Minibinder design against an Echinicola vietnamensis DUF3299 protein

The target was a DUF3299 domain-containing protein from Echinicola vietnamensis, possibly a single domain of the full protein. Its site consisted mostly of strands and loops, mixing aromatic and aliphatic side chains with charged groups and exposed backbone.

Target sequence: MIILLVPLVGSEQQSITWESLKDVTFTDRYSREVNAYYYFPRFGQSVKDLDGEVVEISGFMLPIAPEEDFYVLSENPFSSCFFCGSGGPESIIELEWGEAGHGRFKNDDYVTVKGKLRLNQDDIYRCCYILENVVEVK

Starting binder sequence: NEEKLERLRLALKVLEKYVKYMDEYGGNGNPPPPPDDDDDDHSRRFREAFMQMFRRRAEKYRRLIAELQ

All structures and binding effects described here were computed, not measured. The starting design, a 69-residue minibinder with two helices joined by a loop, could not be placed reliably on the target. Each trial edited the best binder so far, called the incumbent.

1. V14L+R57F was computed to be negative for binding against the starting design. The edits enlarged a hydrophobic side chain in helix 1 and replaced a positive charge in helix 2 with an aromatic ring. Neither design had a dependable pose to explain the result, and the start remained the incumbent.

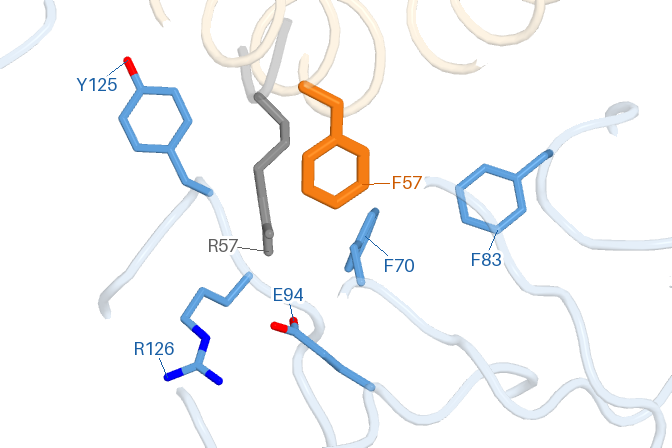
R57F near target Phe70, Glu94 and Tyr125, with the old side chain gray, the new one orange and target residues blue. Each close-up shows one of several predicted models, with close polar atoms joined by dashes; the text counts only contacts that most of the models share.

2. Y18I+N28E probably made a worse binder. Helix 1 lost an aromatic ring and its hydroxyl, and the loop gained a negative charge. Placement stayed uncertain, and the pair was dropped.

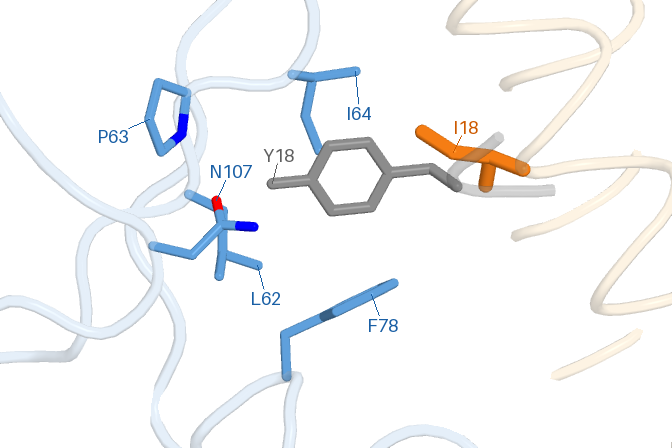
Y18I near target Pro63, Ile64, Phe78 and Asn107.

3. Swapping in R56D gave a weaker predicted binder. It reversed a charge on helix 2, but there were no trustworthy contacts to interpret. Binder Arg56 stayed.

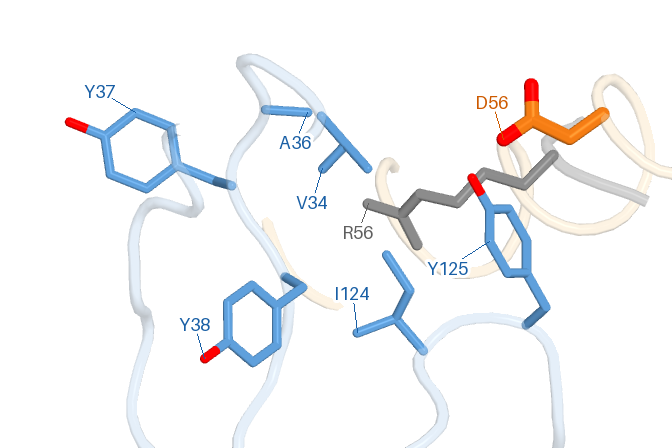
R56D near target Tyr37, Tyr38, Ile124 and Tyr125.

4. With Y21H+R57A applied, binding was expected to weaken. A helix 1 ring became smaller and more polar, and a helix 2 arginine was cut back to a methyl group. The pose remained unresolved, and neither edit was kept.

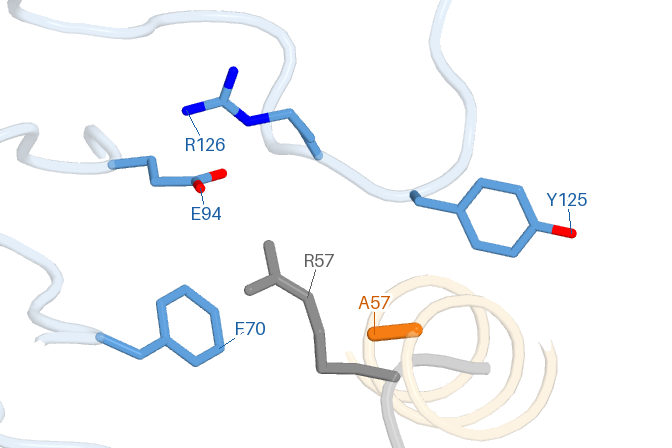
R57A near target Phe70, Glu94, Tyr125 and Arg126.

5. Carrying R45V, the modelled complex appeared about as stable as the incumbent. Trading a long, charged side chain on helix 2 for a short, branched one did not settle the pose, so binder Arg45 was retained.

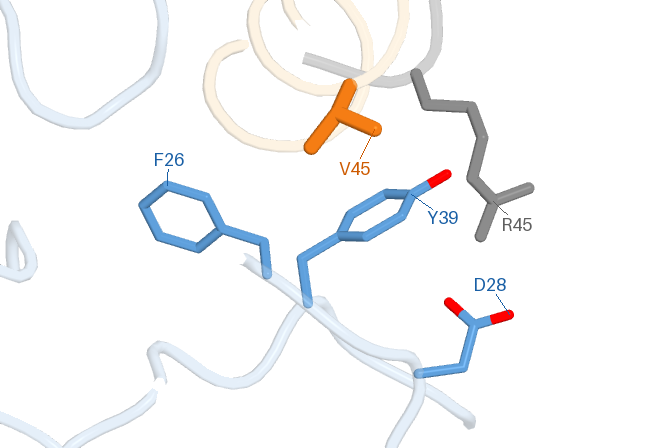
R45V near target Phe26, Asp28 and Tyr39.

6. Once M53V+Y61K was made, the binder was predicted to grip more loosely. Both edits reduced hydrophobic surface on helix 2, although without a reliable pose the cause was unclear. Both were discarded.

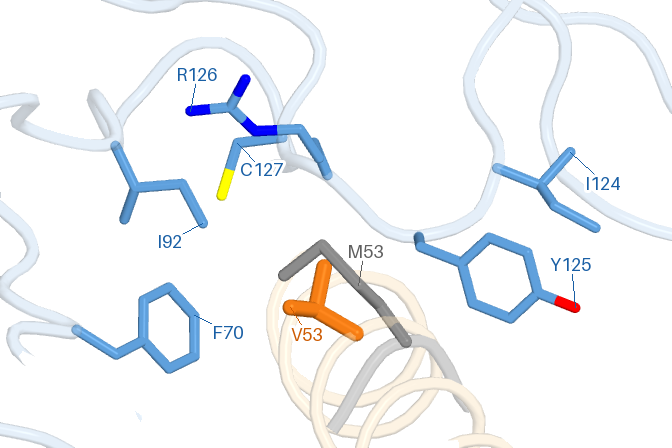
M53V near target Phe70, Tyr125, Arg126 and Cys127.

7. G27A+F54N had a negative computed effect on binding. It restricted a flexible loop position and made an aromatic helix 2 position polar. The binder still had no clear placement, and the starting design stood.

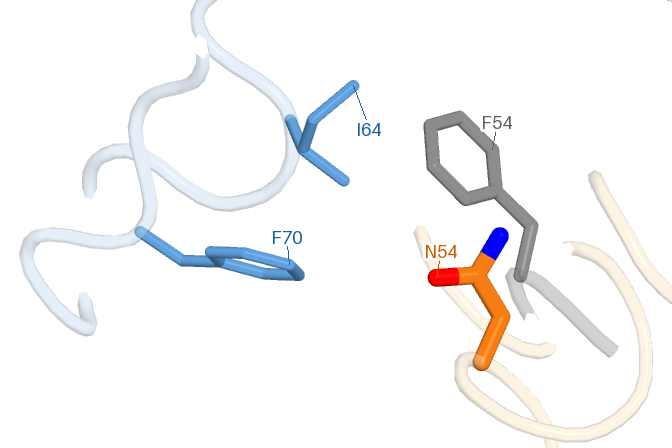
F54N near target Ile64 and Phe70.

8. S43D+F50T was predicted to give a far better binder and became the incumbent. A well-defined pose emerged, with helix 2 against a target loop: binder Asp43 rested on target Ser86, and binder Thr50 hydrogen-bonded to the backbone of target Gly87 and Gly88. Glycines leave their backbone accessible, so a small polar side chain plausibly fitted where phenylalanine could not. Neither edit was tested alone.

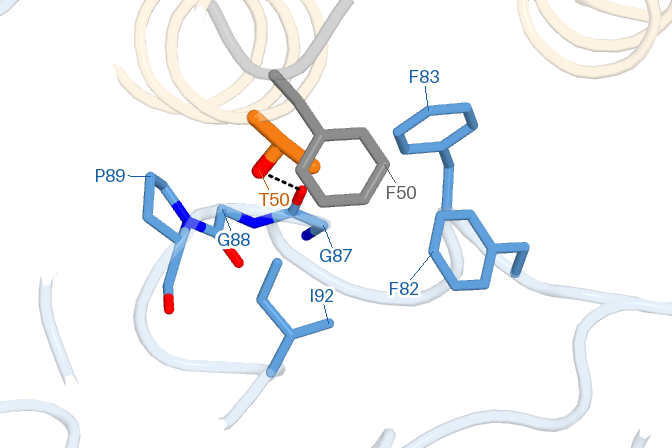
F50T near target Phe82, Phe83, Gly87 and Gly88.

9. Swapping in V14L+R47D left a far weaker predicted binder. In the incumbent, Val14 had grazed target Pro63, Ile64 and Pro66, while Arg47 lay against target Phe83. The variant lost its defined pose and was rejected. Crowding by leucine or loss of arginine's contact with the ring could have been responsible.

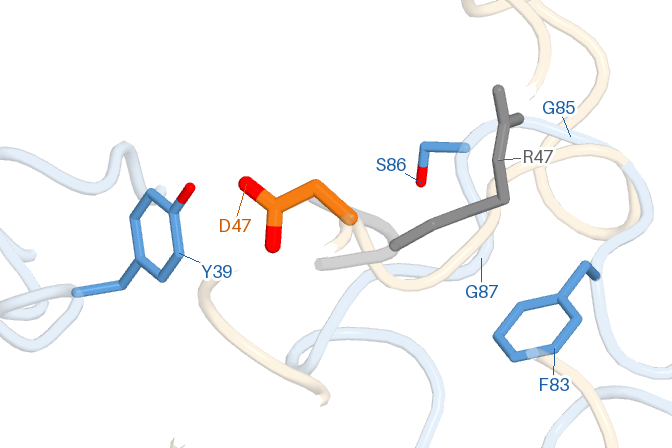
R47D overlaid on the earlier pose, near target Phe83, Ser86 and Gly87.

10. With R7E+Q52S applied, binding was expected to weaken sharply. Binder Arg7 had lightly touched target Glu67 and Glu68, and binder Gln52 had hydrogen-bonded to the backbone of target Tyr37 and Tyr39 while lying against Tyr38 and Tyr39. No reliable pose survived, and both edits were dropped. Glutamate may have been repelled by the acidic pair, and serine may have been too short to reach the strand.

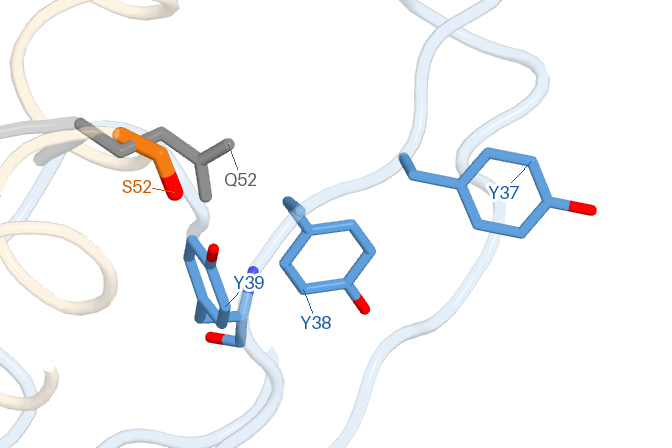
Q52S overlaid on the earlier pose, near target Tyr37, Tyr38 and Tyr39.

11. Carrying F46Q, the modelled complex appeared far less stable than the incumbent. On helix 2, Phe46 had contacted target Phe26, Ser86, Gly88 and Glu90; glutamine instead met Gly88 and Pro89 and hydrogen-bonded to Glu90. Binder Thr50 gained contact with target Phe82, but binder Arg47 and Met51 left target Phe83, and binder Lys4 lost its salt bridge to target Glu68. In this background the wider losses apparently outweighed the new bond, and the edit was set aside.

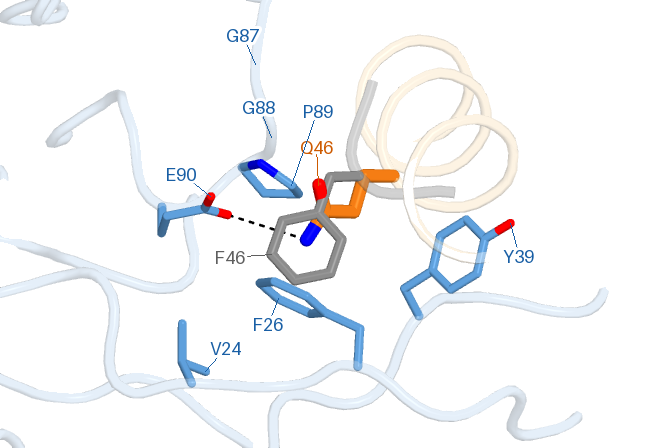
F46Q near target Phe26, Gly88, Pro89 and Glu90.

12. Once Y18D+Y61K was made, the predicted grip was far looser. Binder Tyr18 had nestled among target Pro63, Ile64, Phe78 and Asn107, hydrogen-bonding to the last, while binder Tyr61 leaned on target Ala65 and Glu68. The variant could not be placed reliably and was discarded. Replacing both rings with charges probably sacrificed useful packing, and aspartate would be costly to bury among mostly nonpolar neighbours.

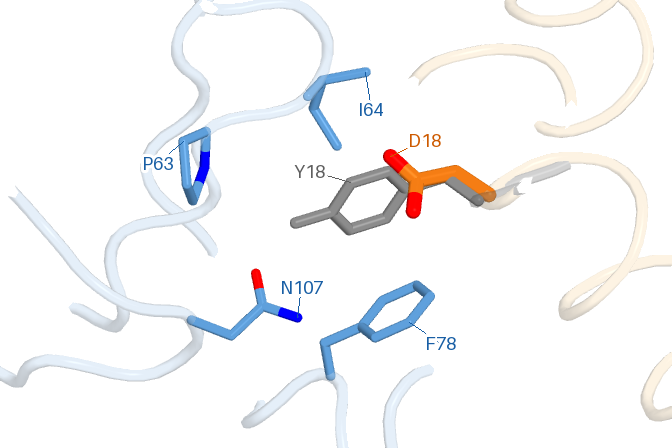
Y18D overlaid on the earlier pose, near target Pro63, Ile64, Phe78 and Asn107.

13. V14S was computed to be positive for binding and was carried forward. Valine's glancing contacts on helix 1 gave way to a serine hydrogen bond with the backbone of target Ile64, and binder Arg7 gained a salt bridge to target Glu68. A small hydroxyl seemed to suit this exposed backbone. The gain came even though binder Thr50 lost both bonds to the target glycines and binder Met51 left target Phe83.

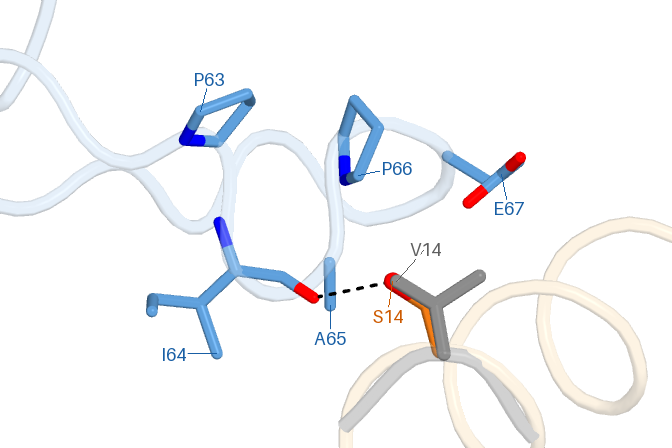
V14S near target Pro63, Ile64 and Pro66.

14. A11Q was predicted to make a far worse binder and was not kept. Both side chains touched target Glu68, but with glutamine, binder Lys4 lost its salt bridge to that residue and binder Leu8 lost its packing there. The extra bulk may have displaced this end of helix 1. A new bond from binder Tyr18 to the backbone of target Pro63 and renewed contact between binder Met51 and target Phe83 did not compensate.

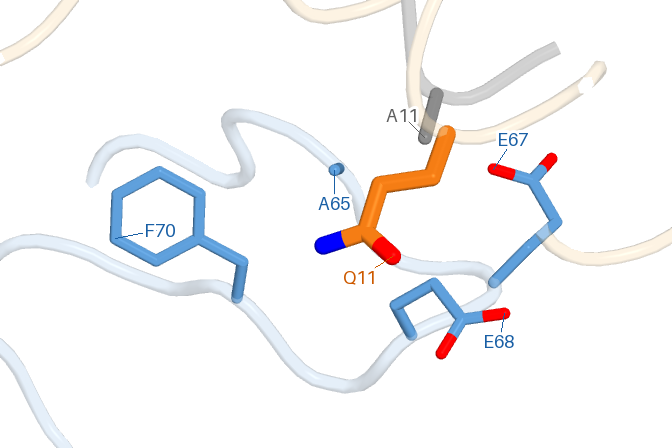
A11Q near target Ala65, Glu67, Glu68 and Phe70.

15. Swapping in M22L+F46Q produced a stronger predicted binder, which became the incumbent. On helix 1, Leu22 kept methionine's contacts with target Phe82 and Phe83 and added Phe78. Binder Phe46 had by then touched only target Phe26, whereas Gln46 met target Ser86 and Gly88 and hydrogen-bonded to Glu90. Binder Gly27 gained backbone bonds to target Cys81 and Phe82, and binder Thr50 regained its bond to target Gly87, although binder Met53 left target Tyr125. The contrast with trial 11 suggested that glutamine's effect depended on context, but Ser14 had also arrived since, so Leu22 could not take sole credit.

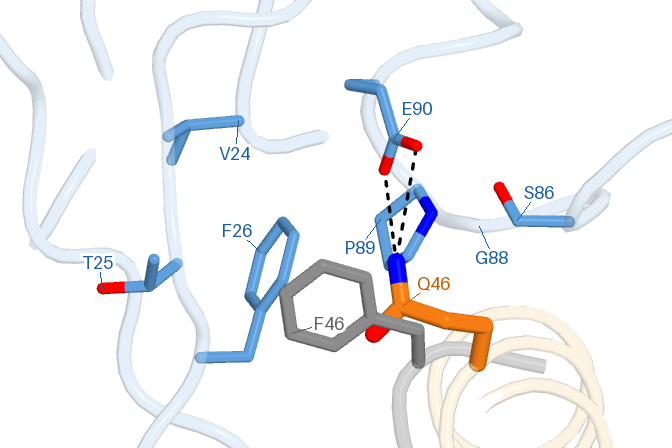
F46Q near target Phe26, Ser86, Gly88 and Glu90.

16. With A49G applied, contact with the target was expected to weaken. Binder Ala49 had fitted against target Tyr39 and Pro89, which glycine scarcely reached. Hydrogen bonds from binder Tyr21, Gly27 and Arg45 to the target backbone also disappeared. Removing the methyl group probably cost both packing and helix stability, and alanine stayed.

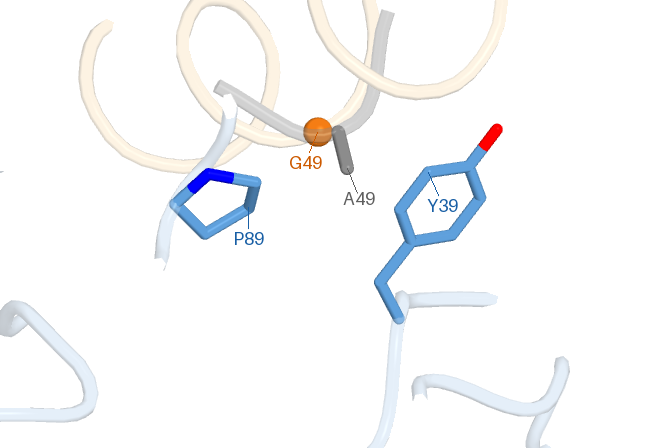
A49G near target Tyr39 and Pro89.

17. Carrying A49G+R57K, the modelled complex appeared less stable, and the pair was rejected. Lysine reproduced arginine's contacts: packing against target Phe70, a salt bridge to Glu94, a bond to the Tyr125 backbone and proximity to the like-charged Arg126. Glycine again made only faint contact, and binder Arg45 lost its bond to target Phe26. Given trial 16, A49G was the likelier cause.

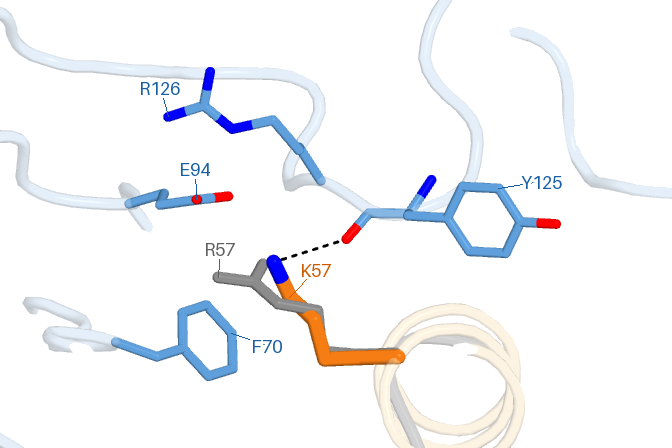
R57K near target Phe70, Glu94, Tyr125 and Arg126.

18. Once Y18H+D39K was made, the binder was predicted to grip about as tightly as the incumbent, which stayed. Histidine kept tyrosine's contacts with target Ile64 and Phe78 and its bond to Asn107, but lost Pro63. Binder loop position 39 made no steady contact with either charge. The bonds from binder Gly27 to target Phe82 and binder Arg45 to target Phe26 also vanished, suggesting that neither was essential.

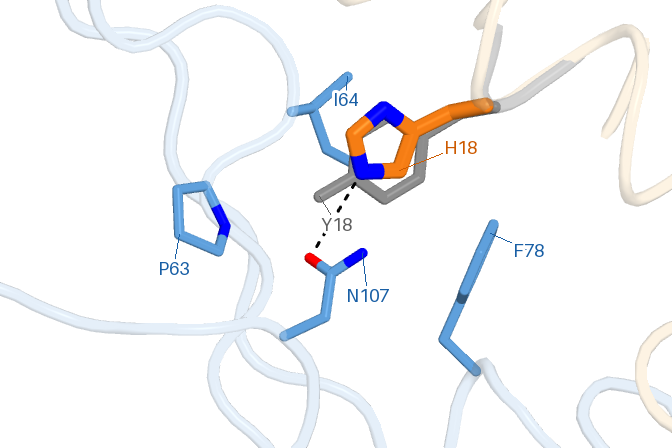
Y18H near target Pro63, Ile64, Phe78 and Asn107.

The best design came from trial 15 and carried V14S+M22L+S43D+F46Q+F50T. It had a confidently modelled interface and was predicted to bind far better than the start.

Final binder sequence: NEEKLERLRLALKSLEKYVKYLDEYGGNGNPPPPPDDDDDDHDRRQREATMQMFRRRAEKYRRLIAELQ

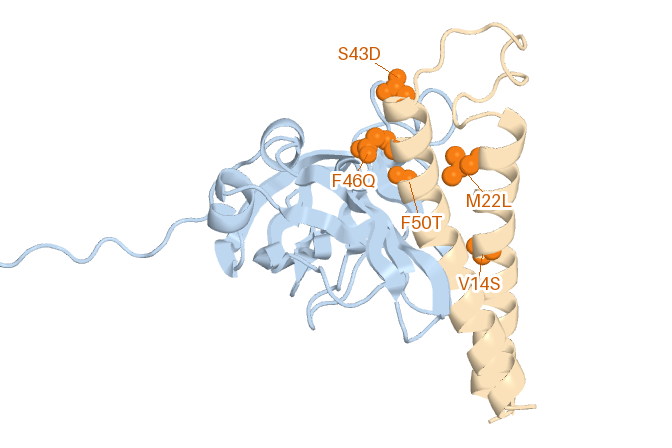
The whole final complex, with the target pale blue, the binder pale orange and side chains that differ from the start as orange spheres.

The predictions favored small or polar side chains facing exposed target backbone: binder Ser14 at target Ile64, and binder Asp43 and Thr50, introduced together, along target Ser86 to Gly88. Binder Gln46 was favored only in a design that also held Ser14 and Leu22, the latter against target Phe78, Phe82 and Phe83.

Elsewhere, the modelled interface favored a hydrogen-bonding ring at binder position 18, a long polar side chain at 52, and positive charges at 4 and 7 for target Glu68 and at 57 for target Glu94. Binder Tyr21, Arg47, Met53, Phe54, Arg56 and Tyr61 supplied further packing, though most were edited only in pairs. The predictions argued against enlarging binder Ala11, trimming Ala49 to glycine and, on evidence from paired edits, placing acidic residues at binder positions 7, 18 or 47.